Interviewer: A leucine on a helix sits at the heart of this site on a bacterial PTS EIIA type-4 domain-containing protein.

The target is: MEGSVMMRALVITHGDIGEEFVKVAELILGPLEGLEAASNAGHSAEALIELINNWLDREEGPALIMIDDYGGSCATAAQLACGERKDRFILGGVNLAMVLGFLTWRENSEAEVLVQRIVDKGREAIVRLGGS

The starting nanobody, numbered sequentially rather than by an antibody scheme, is: EVQLVESGGGLVQPGGSLRLSCAASGSTSNTIAKAWYRQAPGKGRELVAGIFKNGSTYYADSVKGRFTISRDNAKNTLYLQMNSLRPEDTAVYYCAFVIREPGGFTSTLYWGQGTLVTVSS

Co-folded model of the target and the binder:
């Protein structure tokens, strides 16, 4: 269908955090497509760029990279790999709410709107439920 | 407030060499990575080589062994030494810096205007 390209996402985290996000998302929402996870553990900056480029090159269309550390070498590698492409998005500070929001809204949202909804959801999920 | 100016492009015969320079000015003290990209006629812009703050490097497979990225932090200048040039290296070459913004939560990719390299007999 022309002009209707569903965004895909790659979650890159320290350790297995991203893989566990995907597993939990499958438990909640059922079988998934267009969402993958990778660990940045033990990877050089060069290896991270290669990993991201290989994932980006598998398909055309809008892509979202969600990472756990906004200021680390993974964020930099993602920025270099995405380059000037306007349909490549990078979000730091990934949490489960962001992953679930991505999956819930990707079918019915334009890429820019989807990315902003994910940001808003991730922030709103951080609530104080005690103290003071 | 960040300006990147490339130079050193030109016409060269196959097998020849060129050295590209990128002079940076403005607020560049928080630069965490530097890179060269290129855009051939009719193609998208591709990452050619990168150098991270810690000195580690990346090269695209198409240029490994022929191109060398280097930097002079005192002069705030990035270089690309291009050897054994081929017609398929013909492109506009762009310098890019990844700079962490004040506040520490985001980084921005800044671009130069490009310098043309033509490899032709």
């Amino acid at each position: 269908m022309e002009g209707s390209v569903m965004m895909r996402a790659l979650v890159i985290t320290h350790g297995d955090i991203g893989e566990e996000f995907v597993k939990v998302a499958e438990l909640i929402l059922g079988p998934l497509e267009g969402l993958e996870a990778a660990s940045n553990a033990g990877h050089s900056a060069e290896a991270l760029i290669e990993l991201i480029n290989n994932w980006l090159d598998r398909e055309e269309g809008p892509a979202l990279i969600m990472i756990d550390d906004y200021g680390g070498s993974c964020a930099t590698a993602a920025q270099l790999a995405c380059g000037e492409r306007k349909d490549r998005f990078i979000l730091g500070g990934v949490n489960l709410a962001m992953v679930l929001g991505f999956l819930t809204w990707r079918e019915n949202s334009e890429a820019e709107v989807l990315v902003q909804r994910i940001v808003d959801k991730g922030r709103e999920a951080i609530v104080r439920l005690g103290g003071s | 407030e960040v300006q990147l100016v490339e130079s050193g492009g030109g016409l060269v015969q196959p097998g020849g060499s060129l050295r590209l320079s990128c002079a940076a000015s403005g607020s560049t003290s928080n630069t965490i990575a530097k890179a060269w990209y290129r855009q051939a006629p009719g193609k998208g812009r591709e990452l050619v080589a990168g150098i991270f703050k810690n000195g580690s490097t990346y090269y695209a497979d198409s240029v490994k062994g022929r191109f060398t990225i280097s930097r002079d932090n005192a002069k705030n200048t990035l270089y690309l030494q291009m050897n054994s040039l081929r017609p398929e290296d013909t492109a506009v070459y762009y310098c890019a810096f990844v700079i962490r913004e004040p506040g520490g939560f985001t980084s921005t990719l800044y671009w130069g205007q490009g310098t043309l390299v033509t490899v032709s007999s």

How do they meet?

Designer: Every structure and binding outcome here comes from computation, not measurement. That leucine, target L80, lies against binder L47, F52 and V98, and its backbone hydrogen-bonds to binder Y37. CDR2 covers the target helix bearing A45, E46, I49 and E50, while CDR3 reaches the target's Y70 loop.

Interviewer: Does the A33Y+V98W variant retain less affinity than the starting design?

Designer: Yes, far less is predicted, and no reliable pose emerges. Binder A33 in CDR1 and V98 in CDR3 both border target L80, where two bulky rings probably lack room.

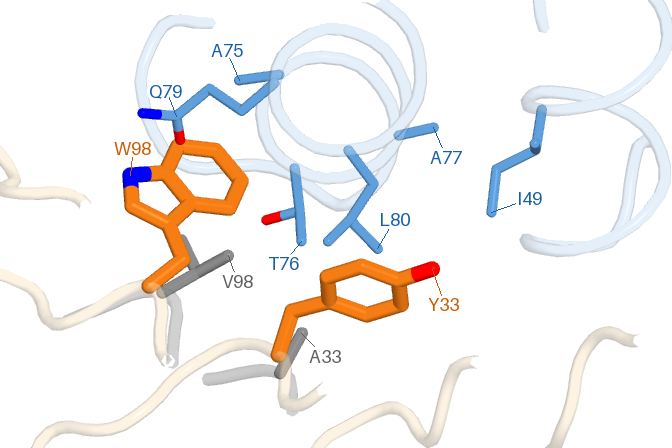
V98W+A33Y overlaid on the earlier pose near target T76 and L80, with old side chains gray, new ones orange and target residues blue. These views use one predicted model apiece and draw its polar contacts as dashes; the text counts only contacts that most of the models share.

Interviewer: How does I32T+F52K+F105M+S107H affect recognition of the target?

Designer: Predicted recognition suffers badly, and the binder's placement becomes uncertain. Binder F52 normally covers target A45, I49, T76 and L80. A charged lysine probably suits that largely nonpolar patch poorly, though the other replacements may contribute.

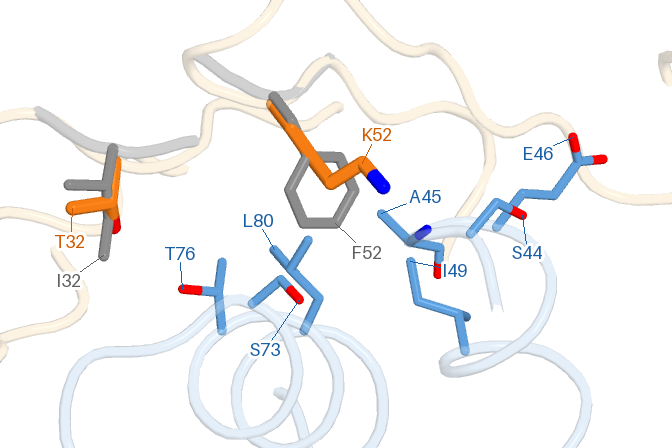
F52K+I32T overlaid on the earlier pose near target A45, I49, T76 and L80.

Interviewer: By your best estimate, does I32T+A33L+G104R+T108V strengthen, weaken or preserve binding?

Designer: It weakens it greatly, by this estimate, leaving no dependable pose. Binder I32 originally rests on target T76, with A33 just reaching T76 and L80. Crowding by the new leucine is one possible cause.

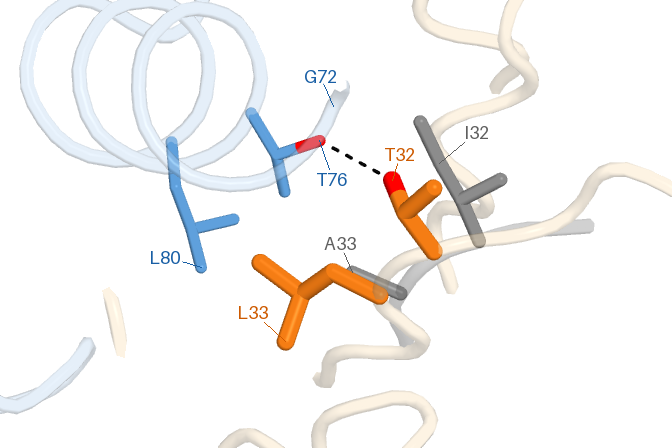
A33L+I32T beside target G72, T76 and L80.

Interviewer: What happens to binding with Y59A+R100T+F105V+S107Y?

Designer: It is predicted to deteriorate. Binder Y107 hydrogen-bonds to the backbone of target Y70 and G71 and lies along the neighbouring helix. However, the binder loses R100's bond to target G71 and S107's to Q79, and valine hardly reaches target Y70. Those losses may outweigh the gains.

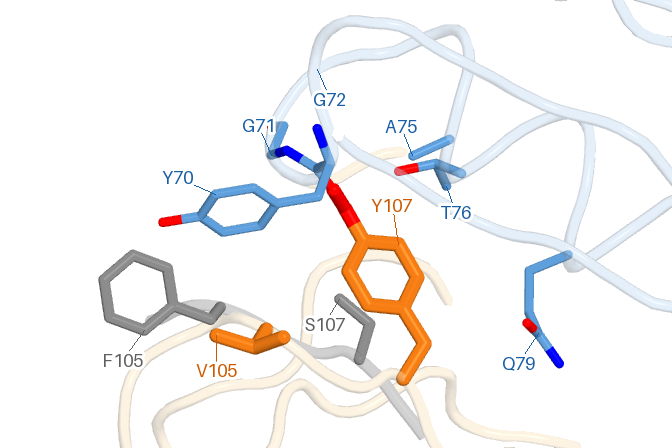
S107Y+F105V beside target Y70, G71, A75 and Q79.

Interviewer: Does F52Y+S56L+G104D+F105Y retain less affinity than the best design so far?

Designer: Yes, much less is expected. Tyrosine adds a hydroxyl where binder F52 meets target I49 and L80, and burying that group can be costly. With no trustworthy pose, that remains a guess.

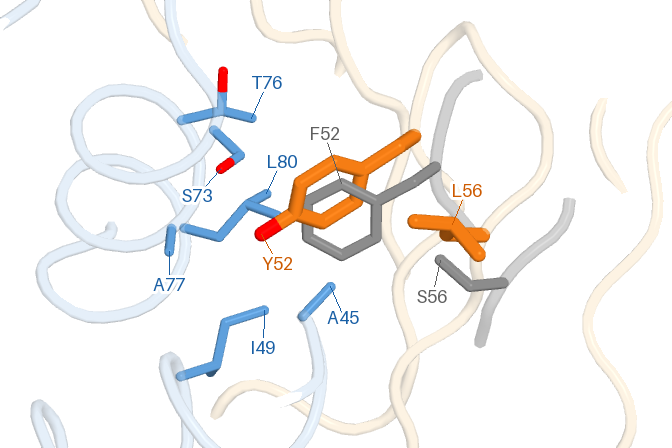
F52Y+S56L beside target A45, I49 and L80.

Interviewer: Help me understand the effect of I32V+Y58V on recognition.

Designer: Modelled recognition suffers. Binder V32 only grazes target T76, where isoleucine sat snugly. In CDR2, V58 keeps tyrosine's contacts with target E46 and I49 and adds A45, while binder F52 gains target A77. The smaller side chains may nevertheless bury less surface.

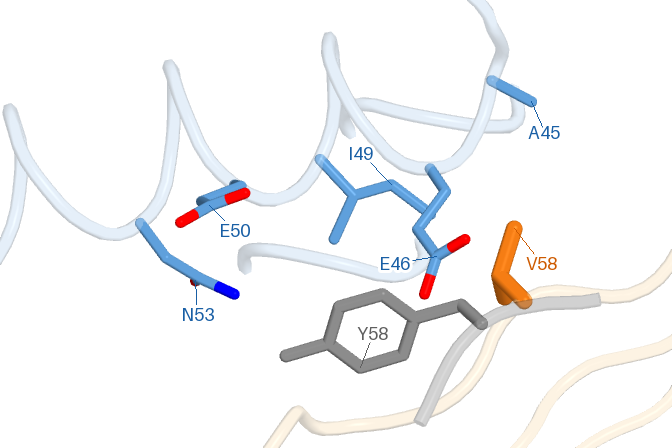
Y58V beside target A45, E46 and I49.

Interviewer: Would you estimate that K34Q+E101N+G104S+L109Q strengthens, weakens or preserves binding?

Designer: Weakens, by this prediction. Binder L109 rests on target G83, whereas glutamine only skims it, although binder A33 now meets target L80. The other replaced positions make no lasting contact, so the cause is unclear.

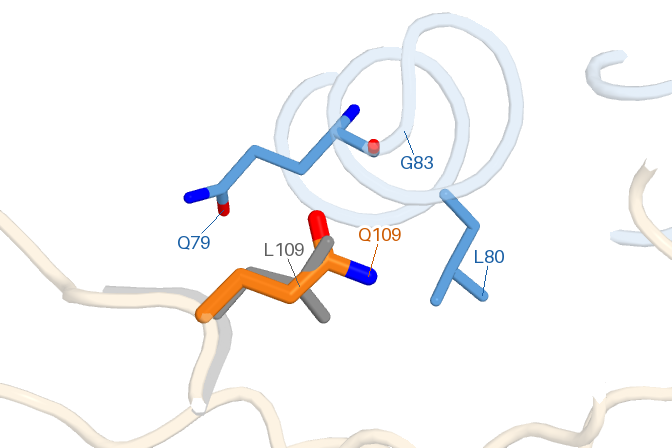
L109Q beside target Q79, L80 and G83.

Interviewer: What happens when the binder carries A33Y+F52M+F105L+S107L?

Designer: Predicted binding deteriorates sharply, with no convincing pose. The variant removes the aromatic rings facing target I49 and Y70 and again enlarges binder A33 beside target L80. Any of these could matter.

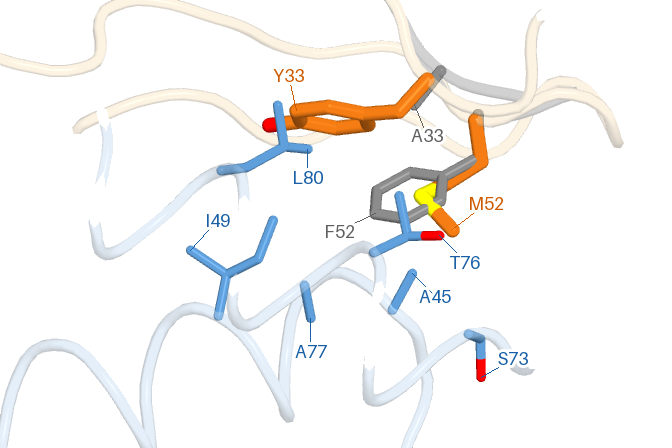
F52M+A33Y overlaid on the earlier pose near target I49, T76 and L80.

Interviewer: Does T57I+R100Q+G104T+L109Q retain less affinity than the best design so far?

Designer: Yes, it is predicted to retain less, so the starting design stands. Binder R100's hydrogen bond to target G71 disappears, Q109 sits loosely by target G83, and binder V98 leaves target L80. Together these suggest a looser CDR3.

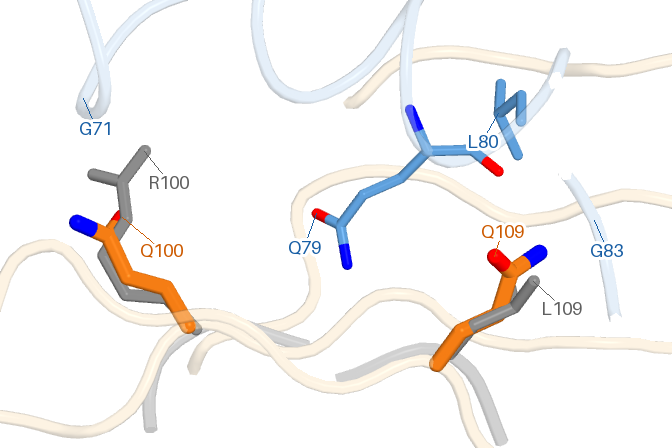
L109Q+R100Q beside target G71, Q79, L80 and G83.

Interviewer: What does K53D+S56D do to recognition?

Designer: Predicted recognition improves, and both replacements carry forward. Before and after, binder position 53 has no stable contact and 56 only brushes target A45, though binder F52 gains target A77. No new salt bridge explains the result. Longer-range electrostatics or a subtly reseated CDR2 might.

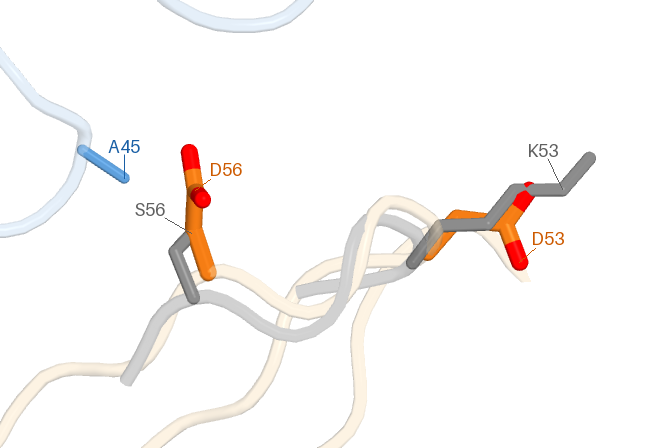
S56D+K53D shown with target A45.

Interviewer: Is I32K+N54D+E101D+L109Q likely to strengthen, weaken or preserve binding?

Designer: It strengthens it, by this estimate, and all four join the best design so far. Binder K32 and Q109 touch target T76 and G83 more lightly than their predecessors, and binder A33 takes over from V98 against target L80. Neither aspartate makes a steady contact. The contacts don't explain the gain, and L109Q also appears in variants that fare worse.

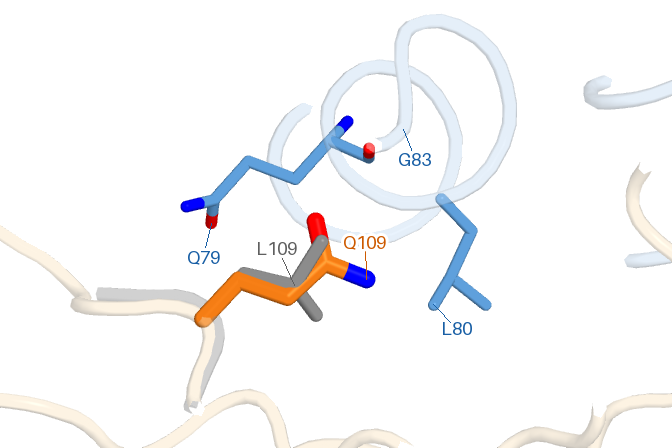
L109Q beside target Q79, L80 and G83.

Interviewer: What becomes of binding with D56H+Y59P?

Designer: It deteriorates greatly in the prediction. Both positions still only graze target A45 and E46, but binder K64 loses its salt bridge to target E50. Proline may distort the strand leading toward binder K64, and removing the aspartate may also cost something.

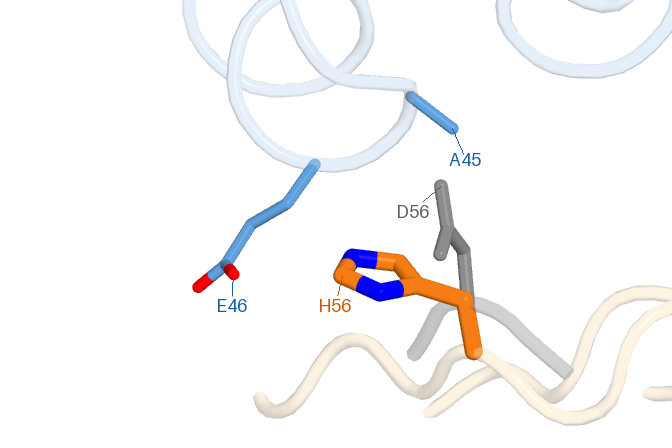
D56H beside target A45 and E46.

Interviewer: Does K32L+A33T+T57S+Y59G retain less affinity than the best design so far?

Designer: Yes, far less is computed, and the pose is unresolved. Binder A33 now sits against target L80, where branched threonine may not fit. Glycine at binder position 59 could also loosen the strand near target E46.

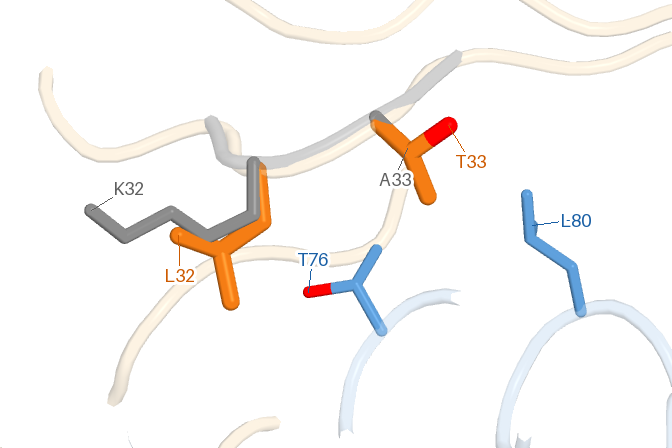
K32L+A33T overlaid on the earlier pose near target T76 and L80.

Interviewer: How well does the binder recognise the target with A33I+T57L?

Designer: Predicted recognition suffers severely, again without a reliable pose. Binder T57 hardly meets target E46, whereas A33 presses on target L80. A clash from isoleucine seems the likelier cause, though it isn't isolated.

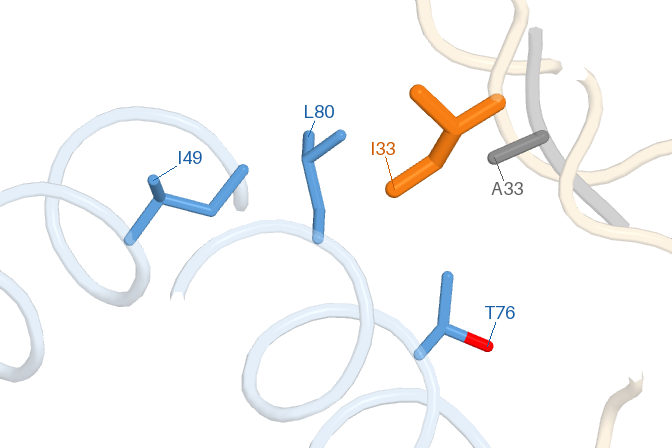
A33I beside target I49, T76 and L80.

Interviewer: What is your estimate for T57I+G104T+T106S+S107L: stronger, weaker or preserved binding?

Designer: Stronger, by this prediction, and all four carry forward. Binder position 107 trades a backbone hydrogen bond with target Q79 for nonpolar contact with A75, which plausibly suits leucine. Binder Q109 now bonds to target Q79, while binder V98 and F105 settle against target L80 and Y70. The other replacements make little contact, so a better-seated CDR3 may be responsible.

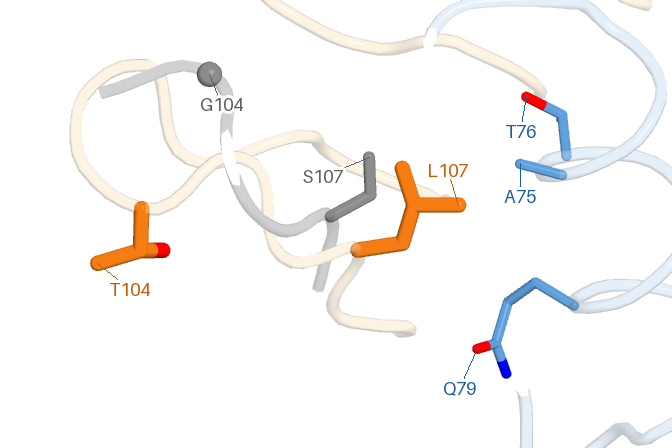
S107L+G104T shown with target A75, T76 and Q79.

Interviewer: What happens to binding with N30G+R100Q?

Designer: It is predicted to stay about level, and neither replacement is kept. Binder position 30 has no stable contact either way. Glutamine loses arginine's hydrogen bond to the target's Y70 backbone and its contact with G71, and binder R45 loses its salt bridge to target E84. These contacts may be dispensable here.

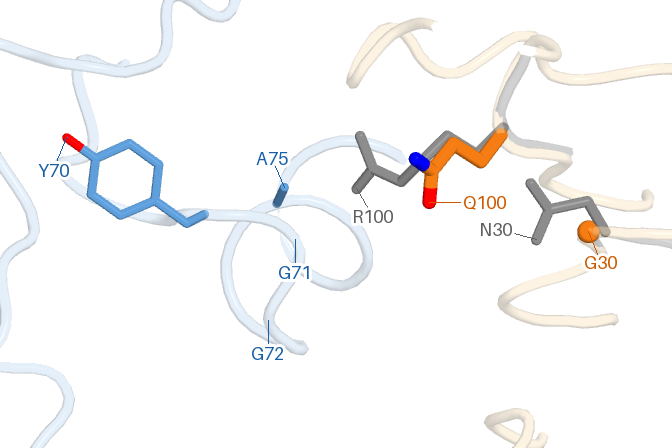
R100Q+N30G shown with target Y70, G71 and G72.

Interviewer: Which design is best overall?

Designer: The one carrying I32K+K53D+N54D+S56D+T57I+E101D+G104T+T106S+S107L+L109Q. It is predicted to bind far better than the start, with a confidently modelled interface.

Its sequence is: EVQLVESGGGLVQPGGSLRLSCAASGSTSNTKAKAWYRQAPGKGRELVAGIFDDGDIYYADSVKGRFTISRDNAKNTLYLQMNSLRPEDTAVYYCAFVIRDPGTFSLTQYWGQGTLVTVSS

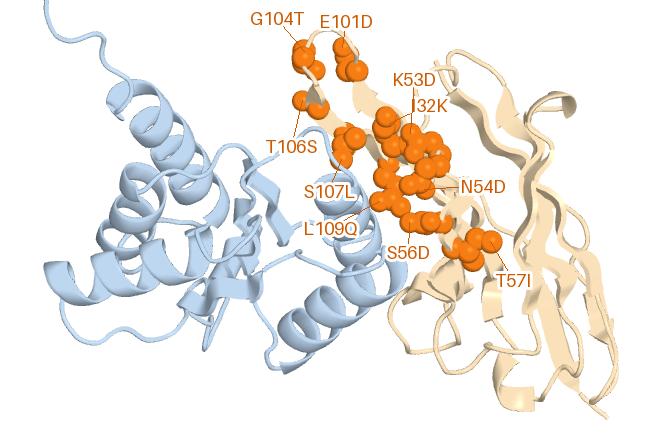
The whole final complex, with the target pale blue, the binder pale orange and side chains that differ from the start as orange spheres.

Interviewer: What does this target want from a binder?

Designer: The predictions favor a nonpolar centre around target I49, T76 and L80, built from binder F52, L47, V98 and a small A33, with aromatic Y58 over target E46 and I49. In CDR3, they favor F105 against target Y70, leucine at 107 against target A75, and Q109 hydrogen-bonding to target Q79.

The framework contributes too. Binder Y37 bonds to the backbone of target L80, W111 covers target G83 and E84, and positive K64 pairs with target E46 and E50. The contacts of binder R45 and R100 look less essential. Aspartates at binder positions 53 and 56 are favored as a pair, despite little direct contact.

The predictions argue against enlarging binder A33, replacing F52 or Y59, or shrinking positions 32 and 58 together. These replacements always come with others, so each warning is an inference. The most consistent is to leave room beside target L80: every variant with a larger residue at binder position 33 is predicted to fare far worse.